Mutations in a minibinder against biotin carboxylase

The target is bacterial biotin carboxylase, possibly a single domain of it, with this sequence: MSETIQSDMGANVWKILVAPGDRVEEESTLMILEAMKMEIPILAEDAGTVVAVHVAEGDSVASGQPLVEFETA

Our 81-residue minibinder starts as: SEIEDLETAIAILRVLRRQLFRKPSVETQIKVFKRIGEYLGLDEGFARAVEEDTSIGFMLEVQNFLLSLLEERLREAKAAQ

Co-folded model of the target and the binder:
């Protein structure tokens, strides 16, 4: 099943920790966003494989903006 | 703007709440609680309390407390538009 992880907030992309093809486990950190001078980790909810990363480090993102496409199972 | 900041703070707390039972860094949650408390004007007693009790039950209480304050201020800010 394919799943798109979206940002919940306006933020800057500080660090991206995954790349397409990477296998991740539940609770793995996919990237870190920066908002209000706080570092907010974005976690995988399920184990799976990264299909695509839609953003780059340094990008500004809006609430609802897709970040990572992810295939579970 | 104040509305954007309030909405961002609320979103941050909701993200952290979803992560709470997935064992996110306690340090990250405490930093966020302290930063939002500072934004809201809460005093050093709040900052000390969130550092001293890292139980899940207390962290949920802190999240609910901060969300309540933020949502009230957001309602007030929107009403003043």
């Amino acid at each position: 099943m394919s799943e798109t992880i979206q940002s919940d907030m306006g933020a800057n992309v500080w660090k991206i920790l995954v790349a397409p093809g990477d296998r991740v486990e539940e609770e793995s950190t996919l990237m870190i966003l920066e908002a209000m001078k706080m570092e907010i980790p974005i976690l995988a909810e399920d184990a799976g494989t990264v299909v695509a990363v839609h953003v780059a480090e340094g990008d500004s993102v809006a609430s609802g903006q897709p970040l990572v496409e992810f295939e579970t199972a | 703007s104040e509305i954007e900041d309030l909405e961002t703070a609320i979103a941050i707390l909701r993200v952290l709440r979803r992560q709470l039972f997935r064992k996110p860094s306690v340090e990250t949650q405490i930093k966020v609680f302290k930063r939002i408390g500072e934004y809201l004007g809460l005093d050093e007693g709040f900052a000390r309390a969130v550092e001293e009790d890292t139980s899940i039950g207390f962290m949920l209480e802190v999240q609910n407390f901060l969300l309540s304050l933020l949502e009230e201020r957001l309602r007030e800010a929107k009403a003043a538009q």

Nothing here is measured: every structure and every effect on binding is a computed prediction.

We begin with isoleucine in place of the binder's Val32, which is computed to be unfavorable. Valine, on helix 2, rests against the target's Met38. Isoleucine keeps that contact and also reaches the target's Ile40, so the contacts alone don't explain the setback. Perhaps the extra carbon crowds a spot that valine already fills.

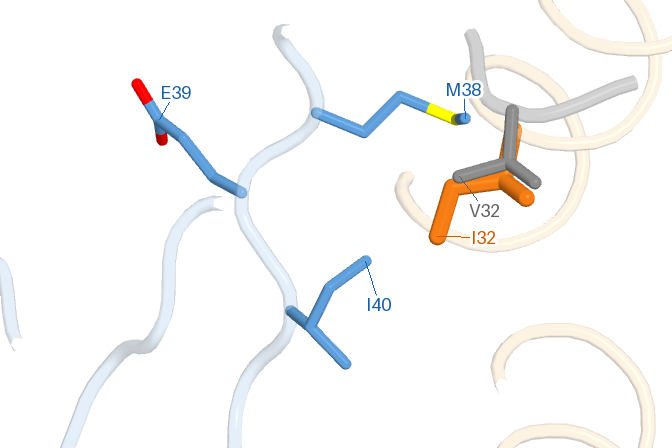
Isoleucine in place of Val32, near target Met38, Glu39 and Ile40, with the old side chain gray, the new one orange and target residues blue. Here and below, any dashes link polar atoms that lie close in one sampled model; the text goes by what most predictions agree on, which may be fewer bonds.

Next comes methionine in place of Thr8, and it is predicted to be very harmful. Threonine, on the binder's helix 1, lies against the target's Met36, whereas the mutant cannot be placed on the target with confidence. A long side chain may not fit where the helix comes so close.

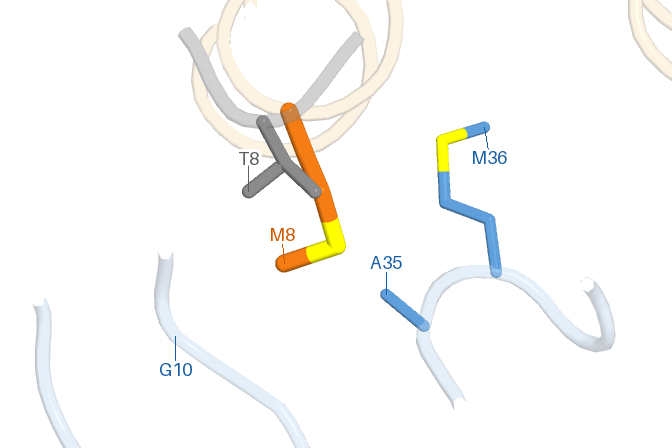
Methionine in place of Thr8, with target Gly10, Ala35 and Met36.

Now take isoleucine in place of Asp5, leucine in place of Ile12 and serine in place of Phe21. Together they are computed to be strongly unfavorable. In the parent sequence, Asp5 only grazes the target's Met36 and Phe21 has no steady partner, but Ile12 nestles among the target's Met9, Ala35 and Ile40. The mutant has no reliable pose. We might suspect the altered branching at position 12, though the mutations can't be separated.

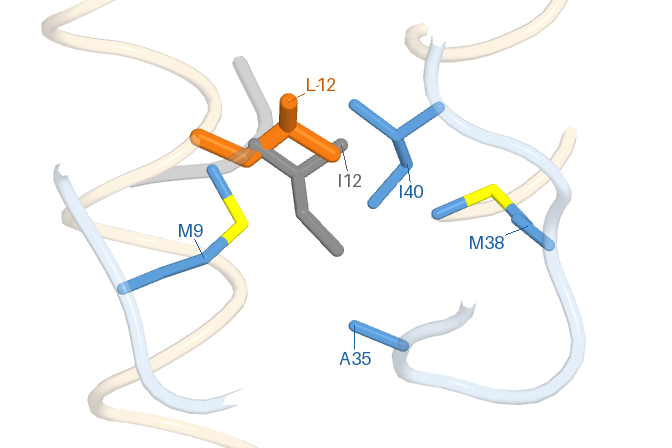
Leucine in place of Ile12, with target Met9, Ala35, Met38 and Ile40.

What about lysine in place of Ile12, on its own? This is predicted to be very harmful, and again the docking becomes uncertain. Isoleucine offers hydrocarbon to a nonpolar patch of the target, where burying lysine's charge would probably be costly.

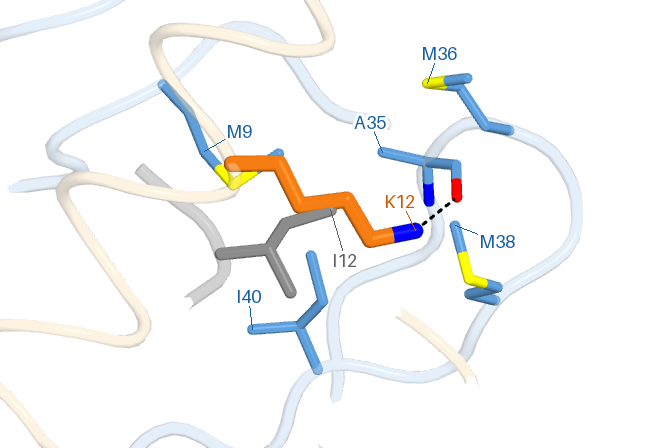
Lysine in place of Ile12, with target Met9, Ala35, Met36, Met38 and Ile40.

A mutant with tryptophan in place of Arg22, glutamine in place of Arg35 and glutamate in place of Tyr39 is computed to be unfavorable. In the parent sequence, the loop residue Arg22 forms a salt bridge with the target's Glu26 and a hydrogen bond to the backbone of its Glu45. On helix 2, Arg35 hydrogen-bonds to the target's Met36 backbone and leans on its Met38, while Tyr39 covers that same Met36. Removing Arg35 might ease repulsion from the target's Lys37, but all those contacts are put at risk, and no trustworthy pose shows which survive.

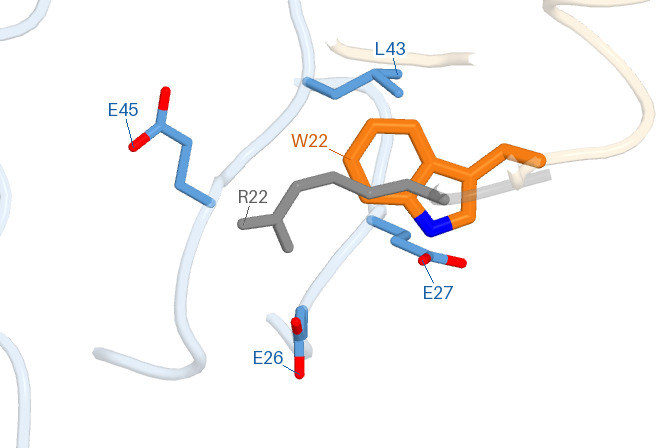
Tryptophan in place of Arg22, laid onto the parent's pose, with target Glu26, Glu27, Leu43 and Glu45.

Still working from the starting design, we have methionine in place of Ala9, lysine in place of Phe21 and glutamate in place of Leu60. The combination is predicted to be helpful. The binder's new methionine meets the target's Met36, as alanine does, but offers more nonpolar surface. Lys21 brushes the target's Glu27, Glu60 on helix 4 stays out of contact, and the binder's Ile12 now also touches the target's Met38. No single mutation can take the credit, and all three enter the parent sequence.

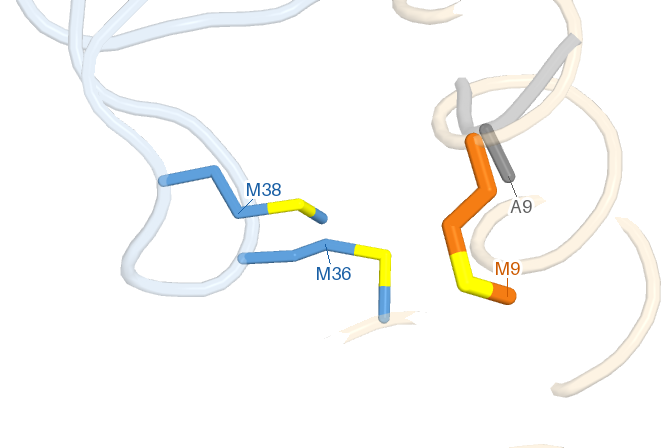
Methionine in place of Ala9, with target Met36 and Met38.

Phenylalanine in place of Val32 is computed to be highly unfavorable. Where valine sits against the target's Met38, the aromatic ring leaves us without a dependable pose. Taken with the isoleucine result, this suggests that space here is tight.

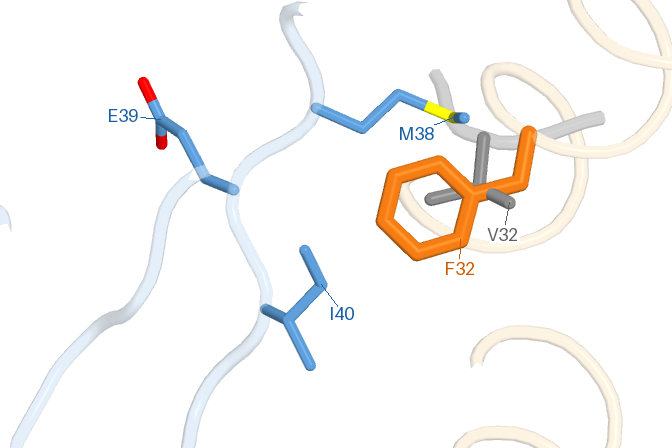
Phenylalanine in place of Val32, with target Met38, Glu39 and Ile40.

With phenylalanine in place of Lys21 and aspartate in place of Glu60, the effect is predicted to be harmful. The light touch on the target's Glu27 disappears, and neither acid at position 60 engages the target. Losing a positive charge near an acidic loop is a plausible cause, although the shorter acid could matter too.

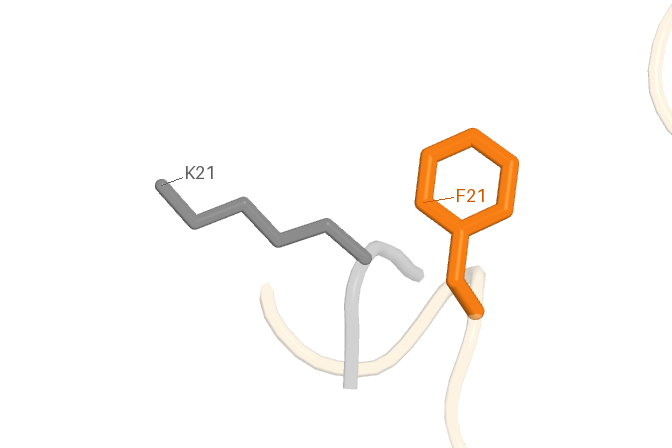
Phenylalanine in place of Lys21, with no target residue near enough to draw.

Consider tyrosine in place of Gln29 together with arginine in place of Lys78. This pair is computed to be favorable, and both are carried forward. The positions lie on the binder's helices 2 and 4, and neither holds a contact with the target before or after, so the interface offers no explanation.

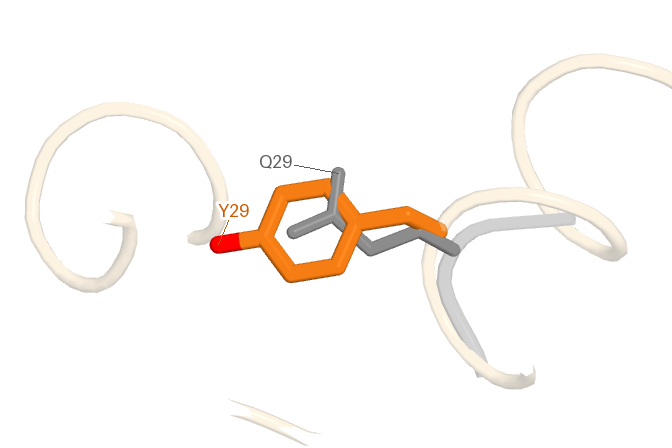
Tyrosine in place of Gln29, with no target residue in range.

Aspartate in place of Ser68 is predicted to be harmless, with no real gain either. This helix 4 position has no lasting partner on the target with either side chain, and the parent sequence keeps its serine.

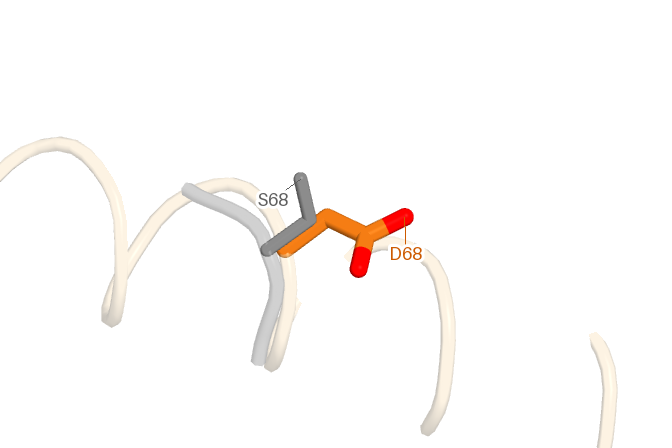
Aspartate in place of Ser68, with no target residue close by.

Then we have aspartate in place of Ser25, which is predicted to be helpful and joins the parent sequence. Neither residue at this loop position steadily touches the target, and the binder's Arg22 actually loses its salt bridge to the target's Glu26. The contacts don't account for the gain. One possibility is that aspartate stabilizes the start of helix 2.

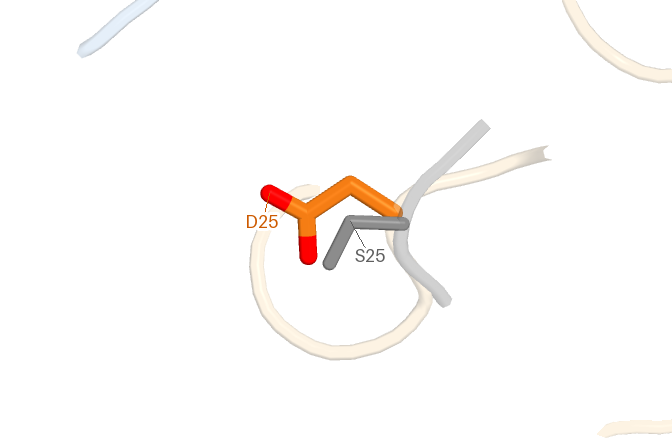
Aspartate in place of Ser25, with the target too distant to draw.

The mutant with isoleucine in place of Gln63 is computed to be favorable, and it becomes the parent sequence. Position 63, on helix 4, stays off the interface, yet contacts shift elsewhere. The binder's Ala11 now meets the target's Met9, and the binder's Gln19 adds a hydrogen bond to the backbone of target Leu43, while the binder's Tyr39 leaves target Met36. The effect is presumably indirect, perhaps through a small change in how the helices sit.

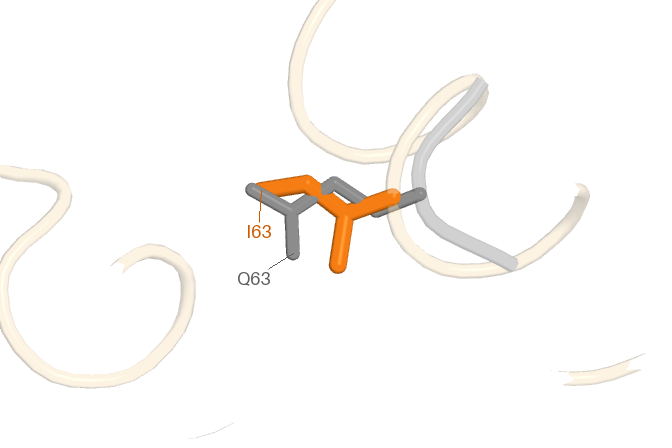
Isoleucine in place of Gln63, with no target residue near enough to show.

Valine in place of Thr8, valine in place of the binder's Met9 and tyrosine in place of Arg35 are together predicted to be harmful. Both valines still touch the target's Met36. Tyrosine keeps arginine's contact with the target's Met38 and adds a hydrogen bond to its Met36 backbone. Since no partner is lost, the cause is unclear, and we can't single out a mutation.

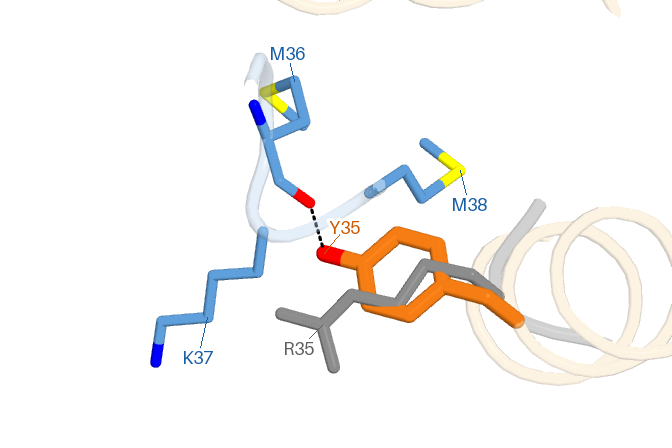
Tyrosine in place of Arg35, with target Met36, Lys37 and Met38.

On helix 1, leucine in place of Asp5 with lysine in place of Val15 is computed to be strongly unfavorable. Leucine retains aspartate's contact with the target's Met36. Val15 rests on the target's Asp8, and lysine adds a salt bridge to it while reaching the target's Met9 and Ile40. However, the binder's Ala11 loses target Met9, its Ile12 loses target Met38, and its Gln19 loses the hydrogen bond to target Leu43. The long lysine may win its own contacts by unseating the helix around it, though leucine could contribute.

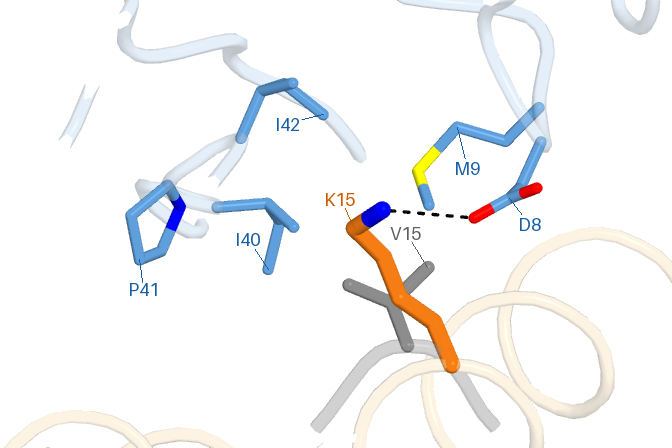
Lysine in place of Val15, with target Asp8, Met9, Ile40, Pro41 and Ile42.

Now we pair leucine in place of Lys21 with glutamate in place of Val32, and the result is predicted to be very harmful. In the current parent sequence, Lys21 forms a salt bridge with the target's Glu26 and lies along its Glu27, whereas leucine only skims Glu27. Glu32 stays on the target's Met38 and hydrogen-bonds to its Glu39 backbone. The binder's Arg22 takes over lysine's partners, and the binder's Met9 reaches target Met38. But the binder's Arg18 loses a salt bridge to target Glu45, its Gln19 the hydrogen bond to target Leu43, and its Thr28 a contact with target Pro41. Removing one charge from an acidic loop's vicinity and putting another beside methionine may both be costly.

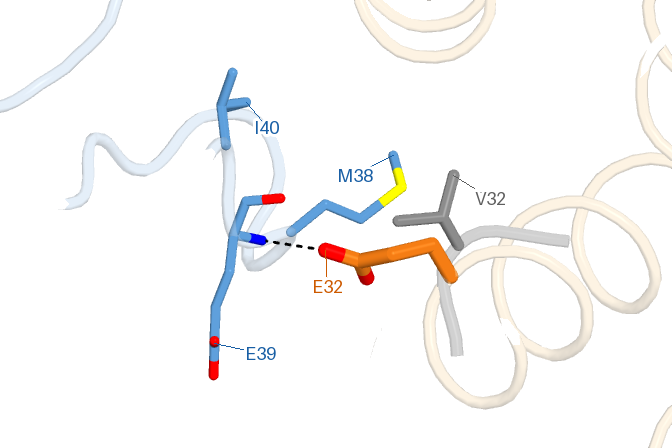
Glutamate in place of Val32, with target Met38, Glu39 and Ile40.

Glutamate in place of Lys21, alone, is computed to be unfavorable. Position 21 lets go of the target's Glu26 and Glu27, as we would expect from like charges. The binder's Arg22 steps in again, but apparently can't make up the difference, and the binder's Gln19 loses its hydrogen bond to target Leu43.

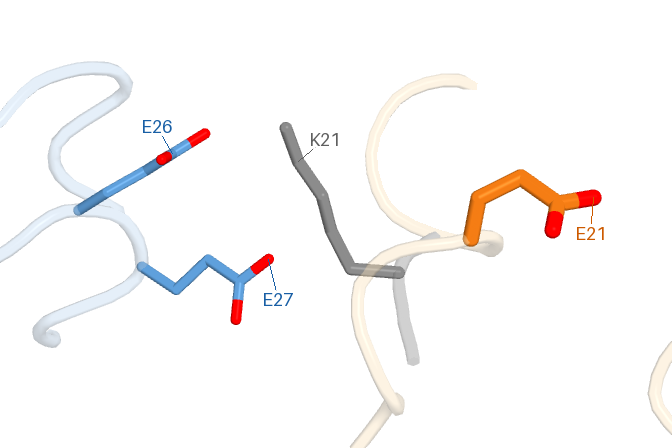
Glutamate in place of Lys21, with target Glu26 and Glu27.

The best design overall therefore carries Met9, Lys21, Asp25, Tyr29, Glu60, Ile63 and Arg78. It is predicted to be far better than the start, with a confidently modelled interface, and its sequence is: SEIEDLETMIAILRVLRRQLKRKPDVETYIKVFKRIGEYLGLDEGFARAVEEDTSIGFMEEVINFLLSLLEERLREARAAQ

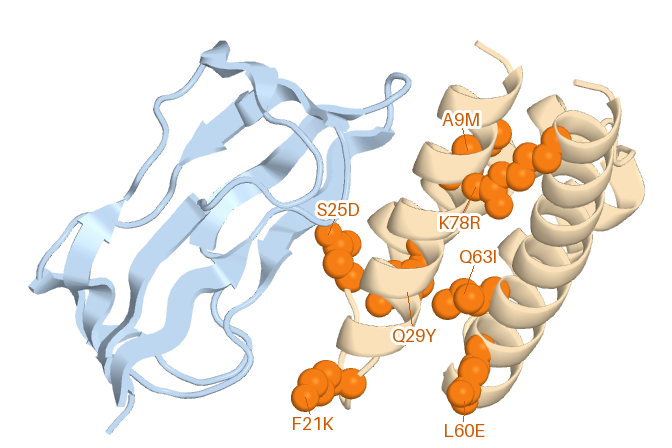
The whole final complex, with the target pale blue, the binder pale orange and side chains that differ from the start as orange spheres.

So what does this target want? The predictions favor a closely fitted nonpolar center around its Met9, Met36, Met38 and Ile40. From the binder's helix 1, Ile12 sits among target Met9, Met38 and Ile40, with Ala11 alongside, while the binder's Asp5, Thr8 and Met9 gather around target Met36. From helix 2, Val32, Arg35 and Ile36 cover target Met38, and Thr28 meets target Pro41. Isoleucine is preferred at binder position 12, and compact side chains at 8, 32 and probably 15.

Around that center, the predictions favor positive charges facing the target's acids: binder Arg18 with target Asp8 and Glu45, and binder Lys21 with target Glu26. They also favor a hydrogen-bonding residue, the binder's Gln19, against the target's backbone at Pro41 and Leu43. They argue against extra bulk at binder positions 8 and 32, lysine at 12 and an acid at 21. And they suggest judging each mutation by the whole complex, because a mutant can gain contacts and fare worse, while a change away from the interface can help.